The nanobody covered a patch of a bacterial RNA methyltransferase where strands and loops present several methionines and aromatic side chains, with charged residues around the rim. All structures and effects on binding described here came from computer prediction, and none was measured.

Target sequence: MAYDEGLSFRVEEILADTSAFIAKKMFGGIGYLFRGNMTCGVIQNALIVRLSQQDYQTALQKPNTRKFEMTGKEMRGWLLVDPDGTSDDNDLKNWINSALQFSATLPPK

Starting nanobody: QVQLQESGGGLVQAGGSLRLSCAASGRTSSIDIMGWFRQAPGKEREFVTAINRRGEVLNYADSVKGRFTISRDNAKNTAYLQMNSLKPEDTAVYYCAGLVVRDGNFGDYREYWGQGTQVTVSS

The predicted pose of the binder on its target:
Amino acid sequence: MAYDEGLSFRVEEILADTSAFIAKKMFGGIGYLFRGNMTCGVIQNALIVRLSQQDYQTALQKPNTRKFEMTGKEMRGWLLVDPDGTSDDNDLKNWINSALQFSATLPPK
Amino acid sequence: QVQLQESGGGLVQAGGSLRLSCAASGRTSSIDIMGWFRQAPGKEREFVTAINRRGEVLNYADSVKGRFTISRDNAKNTAYLQMNSLKPEDTAVYYCAGLVVRDGNFGDYREYWGQGTQVTVSS
């Protein structure tokens, strides 16, 4: 499998509780779009979230986080959270809610 | 804006080797990731492997690990898939794909696909 389907199921459960979203399979993973803007997703075994630039900088100092560099360069605002950082349901929900907060500031597509 | 063309497919005996090429043309300096997918008859297209602009391999599908190797020549805007120890199960149309991420914004990307090249592995 190109991505962890157990994690994607947990993400979808949380998103169904909070907002409408569209799931889109992507190059090597799955992404979840809120009003046409990619908000979060699953790549391999990691959660990816899109955060404001300020929240991104703060989040990089937390454990189990790393830069998203799949293209060979840093994608500022896009954070990977490794499995130890998403194993707890409350931690996973908090990451997703942070991403939704940022995505809610973006114009619909 | 980006066109991808596969070559190197064909008929090969089990245990044999083939090397696929994917030549990119157009705005090729913007291609962040090049990769290979395959689709066997009656099955969904599946990920095989991908490589970024720094030559770092992202992953290999479990079914091809140790047998297939991806590489990339940025000067020629070409990705290669070396396929060794081929099995009948590798029979598929192989598609090259390219990903362009605009302005470092992963949410604003474009996917480009080649037309595919047939690989047939006979037992």

Residues are numbered sequentially along each chain, not by an antibody convention. Each mutant was built on the baseline, the best design up to that point.

The first mutant combined G35I in CDR1 with G104Y in CDR3, replacing glycines that only grazed the target's Phe27 and Met75, respectively. The pair was predicted to impair binding severely. No reliable pose emerged, perhaps because one or both larger side chains lacked room, and the starting design remained the baseline.

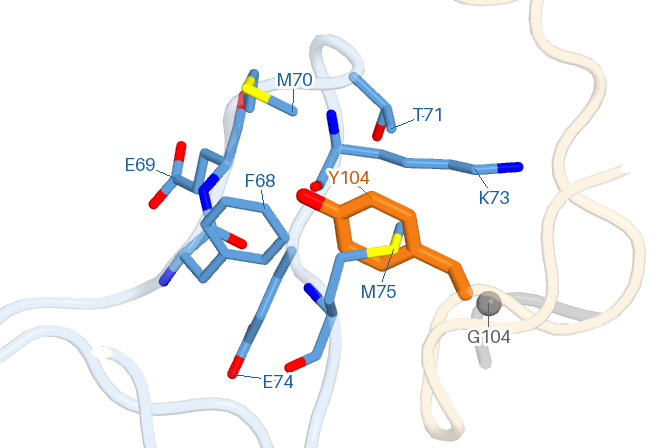
G104Y, laid onto the earlier pose, near the target's Phe68, Met70 and Met75, with the old side chain gray, the new one orange and target residues blue. In every panel, a dashed line is a polar contact in that particular model; the discussion ignores those that don't recur across predictions.

F106W enlarged a CDR3 ring that lay among the target's Met26, Met38, Phe68, Met70 and Trp78. With it in place, the modelled binder roughly matched the baseline. The tryptophan reached Ile43 and Ile48 but left Met38, so the extra bulk seemed only to trade one hydrophobic contact for another. It was not kept.

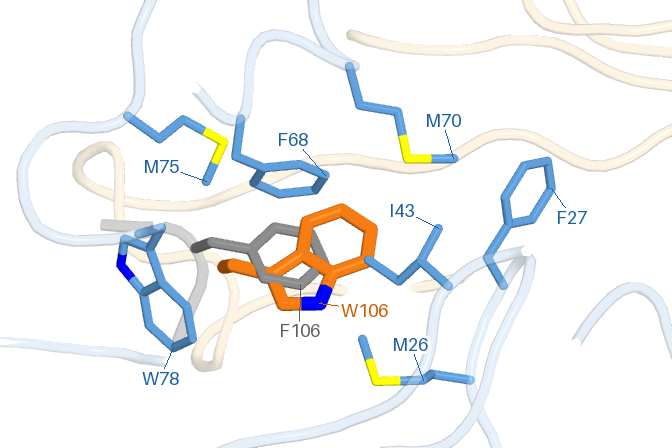
F106W among the target's Met26, Ile43, Phe68, Met70 and Trp78.

G55N and L58I came together in CDR2. Gly55 had no steady contact, while Leu58 rested on the target's Met70 and made a backbone hydrogen bond to Gln44. The complex was predicted to be more stable, and both mutations entered the baseline. Ile58 kept the leucine's contacts and Asn55 made no lasting ones. Any benefit was probably indirect, as the binder's Phe47 now met the target's Phe27 and its Asn59 bonded to the backbone of Ala2.

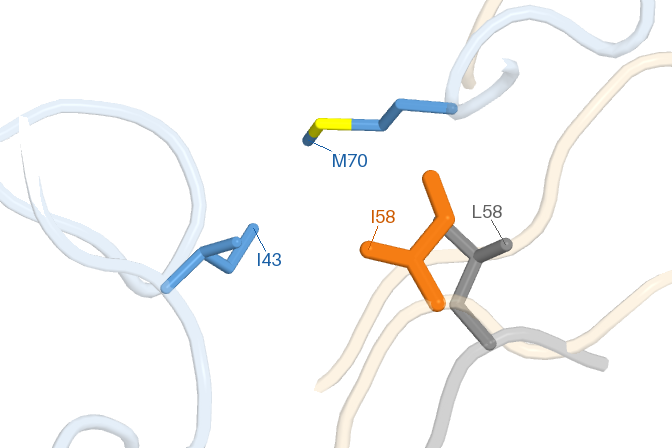
L58I beside the target's Ile43 and Met70.

G104D and N105D put acids into CDR3, where both old residues had brushed the target's Met75 and Trp78, and Asn105 also Arg50. Predicted binding improved, and both were carried forward. Asp104 made a backbone hydrogen bond to Trp78. Asp105 bonded to the Met38 backbone and formed salt bridges with Arg50 and Lys109, and the binder's Asp108 also paired with Lys109. Negative charge apparently suited this basic edge, although the two mutations could not be credited separately.

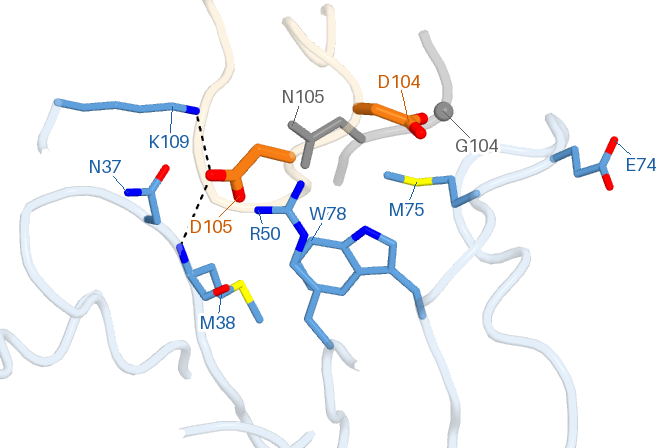
G104D and N105D near the target's Met38, Arg50, Trp78 and Lys109.

D105H then replaced the acid that engaged the target's Met38, Arg50 and Lys109. The modelled binder fell far below the baseline, and the mutation was dropped. The pose shifted, leaving histidine with a backbone hydrogen bond to Arg50 and no salt bridges. A bulkier, largely neutral ring presumably could not stand in for the carboxylate.

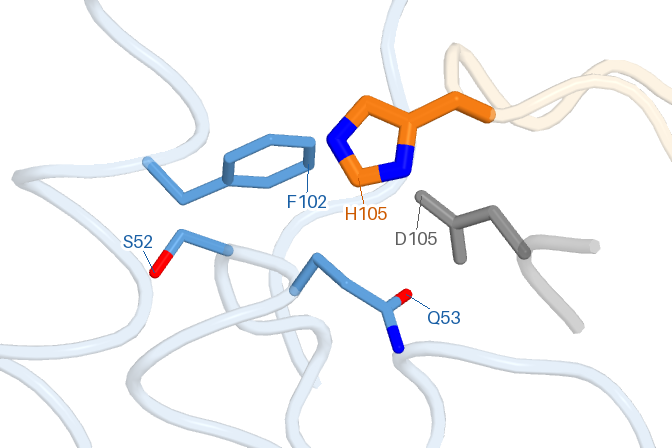
D105H, with the old binder laid onto the new pose, near the target's Ser52, Gln53 and Phe102.

G107S added a side chain to a CDR3 glycine whose backbone bonded to the target's Lys24. The complex was expected to be about as stable as before, so glycine stayed. Serine touched Asn37 and Met38 and bonded to the Met38 backbone, but the Lys24 bond and the binder's Asp108 bridge to Lys109 disappeared. Gains and losses may have cancelled.

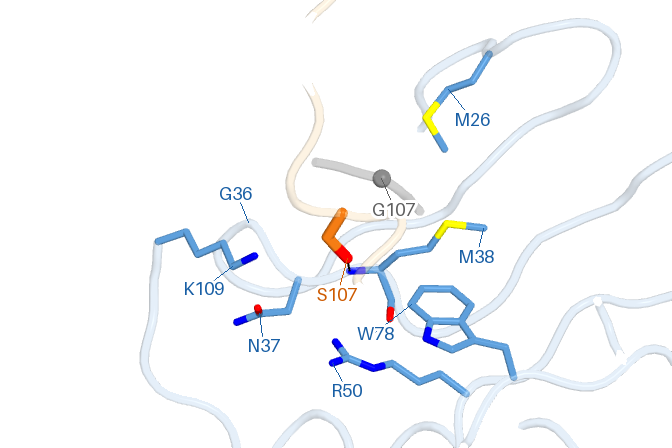
G107S near the target's Asn37, Met38 and Lys109.

F106P removed the aromatic ring then contacting the target's Met26, Met38, Phe68, Thr71 and Trp78. It improved predicted binding and joined the baseline. Proline nestled against Met26, Met38, Met70, Met75 and Trp78, while the binder's Asp105 settled against Met38 and Trp78 and gave up its bridge to Arg50. A compact ring that restrains the backbone may have fitted this hydrophobic patch more closely than phenylalanine or tryptophan.

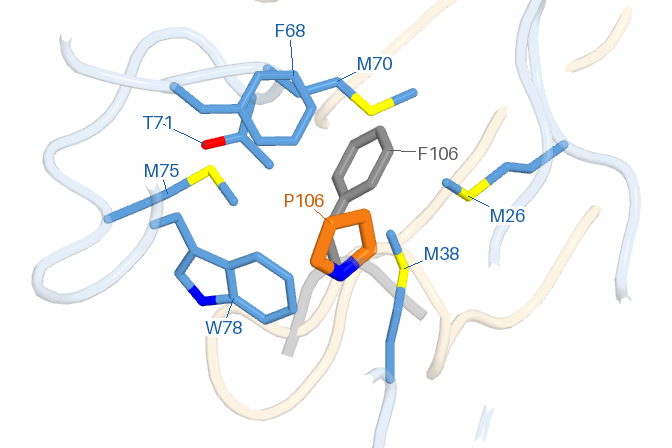
F106P among the target's Met26, Met38, Met70, Met75 and Trp78.

G35M and A50Y enlarged two small binder residues at the target's Phe27, which Gly35 skimmed and Ala50, in CDR2, touched directly. The mutant underperformed the baseline in the prediction and was set aside. Tyr50 reached both Met1 and Phe27, but Met35 found no steady partner, and the binder's Phe37 and Ile33 lost Phe27 and Met70, respectively. Crowding around Phe27 was a plausible cause.

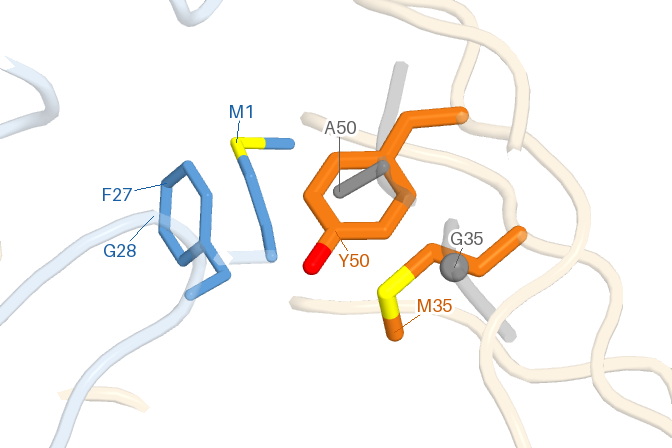
A50Y and G35M near the target's Met1, Phe27 and Gly28.

I33A trimmed a CDR1 side chain that spanned the target's Phe27 and Met70. Modelled stability was essentially unchanged, and isoleucine stayed. Alanine still touched Phe27, suggesting that the reach to Met70 contributed little.

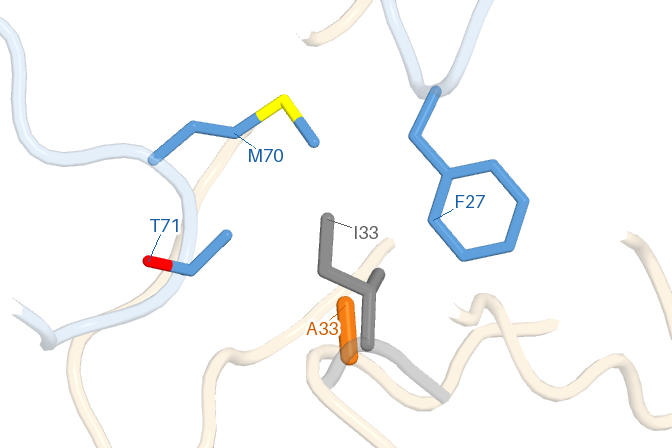
I33A beside the target's Phe27, Met70 and Thr71.

G35T was paired with L99R in CDR3. Gly35 had been at the fringe of the target's Phe27, and Leu99 directly against it. The pair did not move predicted binding appreciably and was not adopted. Thr35 remained marginal, while Arg99 kept the contact, possibly through the aliphatic part of its side chain. The binder's Asn59 and Tyr109 picked up Phe27 as its Phe37 and Ala50 let go.

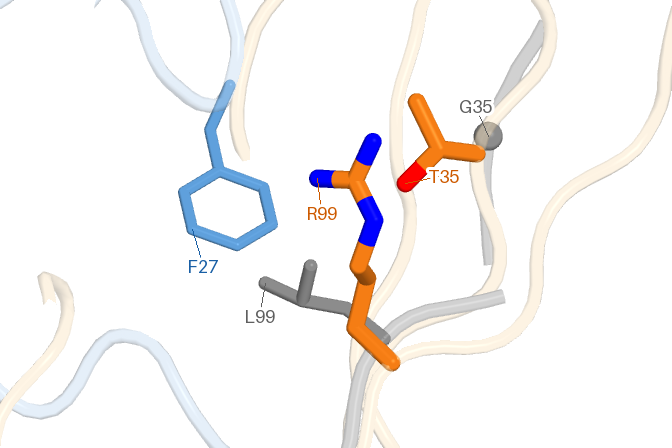
L99R and G35T around the target's Phe27.

A97F and D105W introduced aromatics into CDR3. Ala97 hardly reached the target's Phe27, whereas Asp105 engaged Met38, Trp78 and Lys109. The modelled binder did worse than the baseline, so neither was kept. Phe97 did meet Phe27, but Trp105 retained only a contact with Met38, without the hydrogen bond or salt bridge. Losing the acid was a likely cause, given the histidine result, though Phe97 may have shared the blame.

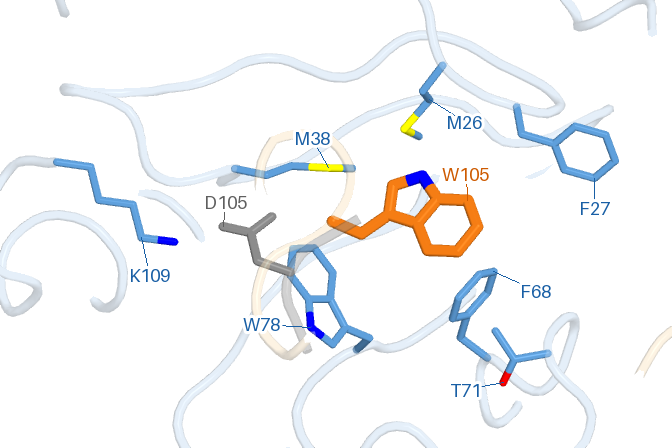
D105W near the target's Met38, Trp78 and Lys109.

L99F changed, on its own, the leucine lying against the target's Phe27. The complex was predicted to be more stable, and this became the baseline. Phe99 kept the same partner, and the binder's Asn59 and Tyr109 gained contacts with Phe27 while its Phe37 and Ala50 lost theirs. Much the same rearrangement had accompanied Arg99 without benefit, so the advantage more likely came from the meeting of two aromatic rings.

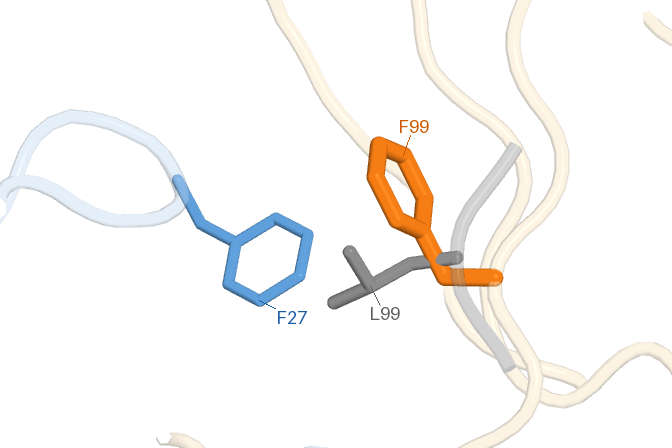
L99F against the target's Phe27.

I58L and D105N restored two starting residues. Ile58 had leaned on the target's Met70, and Asp105 on Trp78, with polar links to Met38 and Lys109. The reversions weakened predicted binding and were discarded. Leu58 touched Phe27 as well as Met70 and bonded to Gln44, but Asn105 only brushed its former partners. Since asparagine is about the size of aspartate, this pointed toward charge, although a cost from Leu58 could not be excluded.

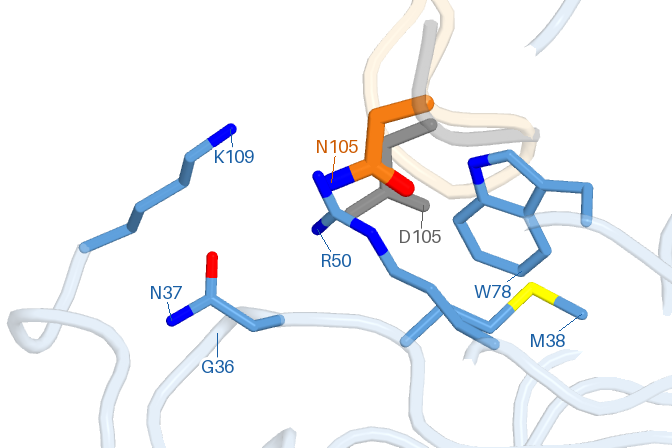
D105N near the target's Met38, Trp78 and Lys109.

I33V shortened the residue touching the target's Phe27 and Met70, while D108N neutralized a CDR3 partner of Lys109. With both in place, the binder was predicted to match the baseline, which stood. Val33 kept only Phe27, as alanine had, and Asn108 bonded instead to the target's Gly36 backbone. The lost salt bridge seemed replaceable, perhaps because the binder still carried Asp105.

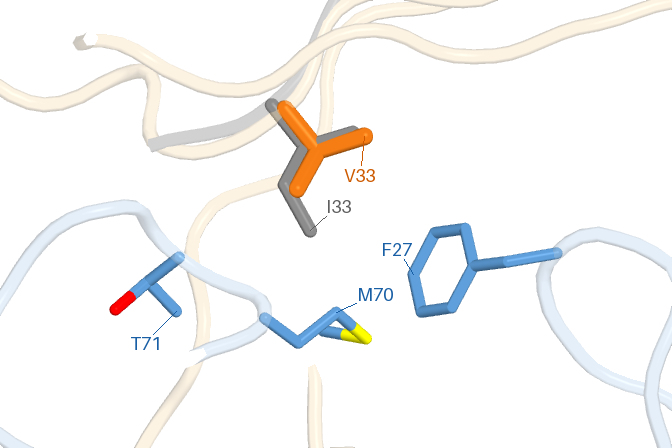
I33V beside the target's Phe27, Met70 and Thr71.

R54L replaced a CDR2 arginine that formed a salt bridge with the target's Glu69 and a hydrogen bond to the Gly72 backbone. The expected stability was about the same, and arginine was retained. Leucine simply lay against Gly72. The polar links were evidently worth little, as is common where water competes for them.

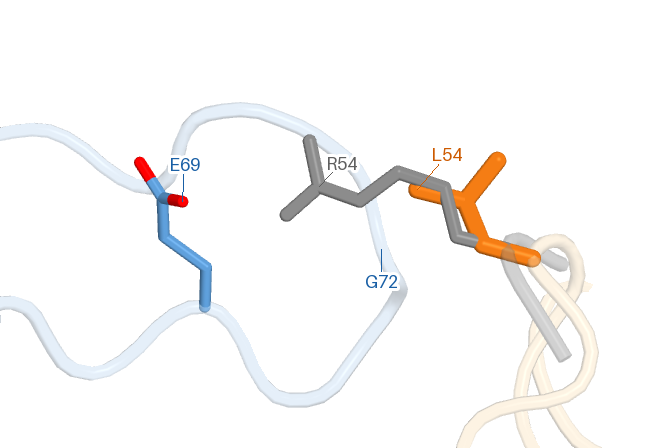
R54L near the target's Glu69 and Gly72.

N52G deleted a CDR2 side chain that bonded to the backbone of the target's Met70 and sat against Thr71 and Gly72. It impaired predicted binding and was not kept. Glycine scarcely reached Met70, and the binder's Asp32 and Arg53 lost their respective contacts with Lys73 and Gly72. The asparagine had probably held this part of the binder against the target loop.

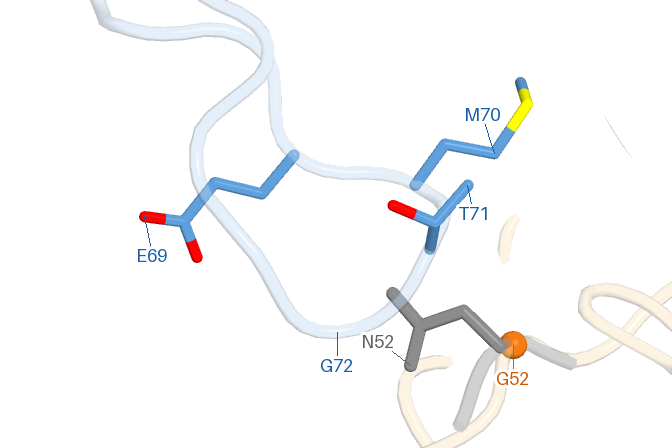
N52G beside the target's Met70, Thr71 and Gly72.

The best design overall carried G55N, L58I, L99F, G104D, N105D and F106P. It was predicted to bind far better than the starting nanobody, with a confidently modelled interface.

Final nanobody: QVQLQESGGGLVQAGGSLRLSCAASGRTSSIDIMGWFRQAPGKEREFVTAINRRNEVINYADSVKGRFTISRDNAKNTAYLQMNSLKPEDTAVYYCAGFVVRDDDPGDYREYWGQGTQVTVSS

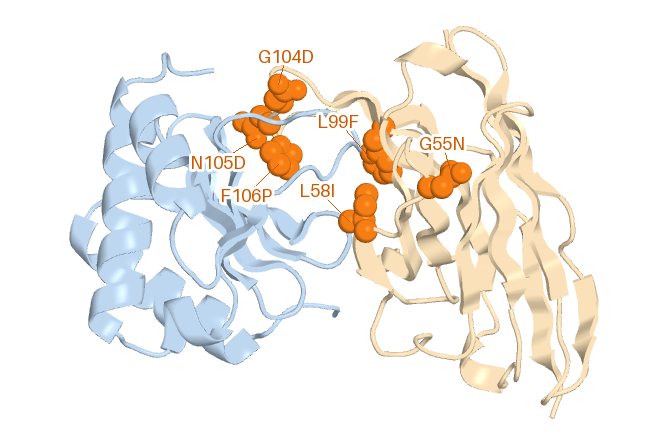
The final complex, with the target pale blue, the binder pale orange and the side chains that differ from the start, including L99F and F106P, as orange spheres.

The predictions favored a binder that met the target's Phe27 with an aromatic ring at position 99 and placed a compact proline at 106 against the methionines and Trp78. They favored aspartate at 105, facing the target's Lys109 and Met38 backbone, and asparagine at 52 to hold the backbone of Met70. The binder's Asp104, Asn55 and Ile58 belonged to favorable pairs, but their individual worth was unresolved. Positions 33, 54, 107 and 108 tolerated the substitutions tried, so not every salt bridge or hydrophobic contact mattered. The changes to avoid were removing the acid at 105, stripping the side chain from 52 and, less certainly because those mutations always came in pairs, adding bulk at 35, 50 or 97 around the target's Phe27.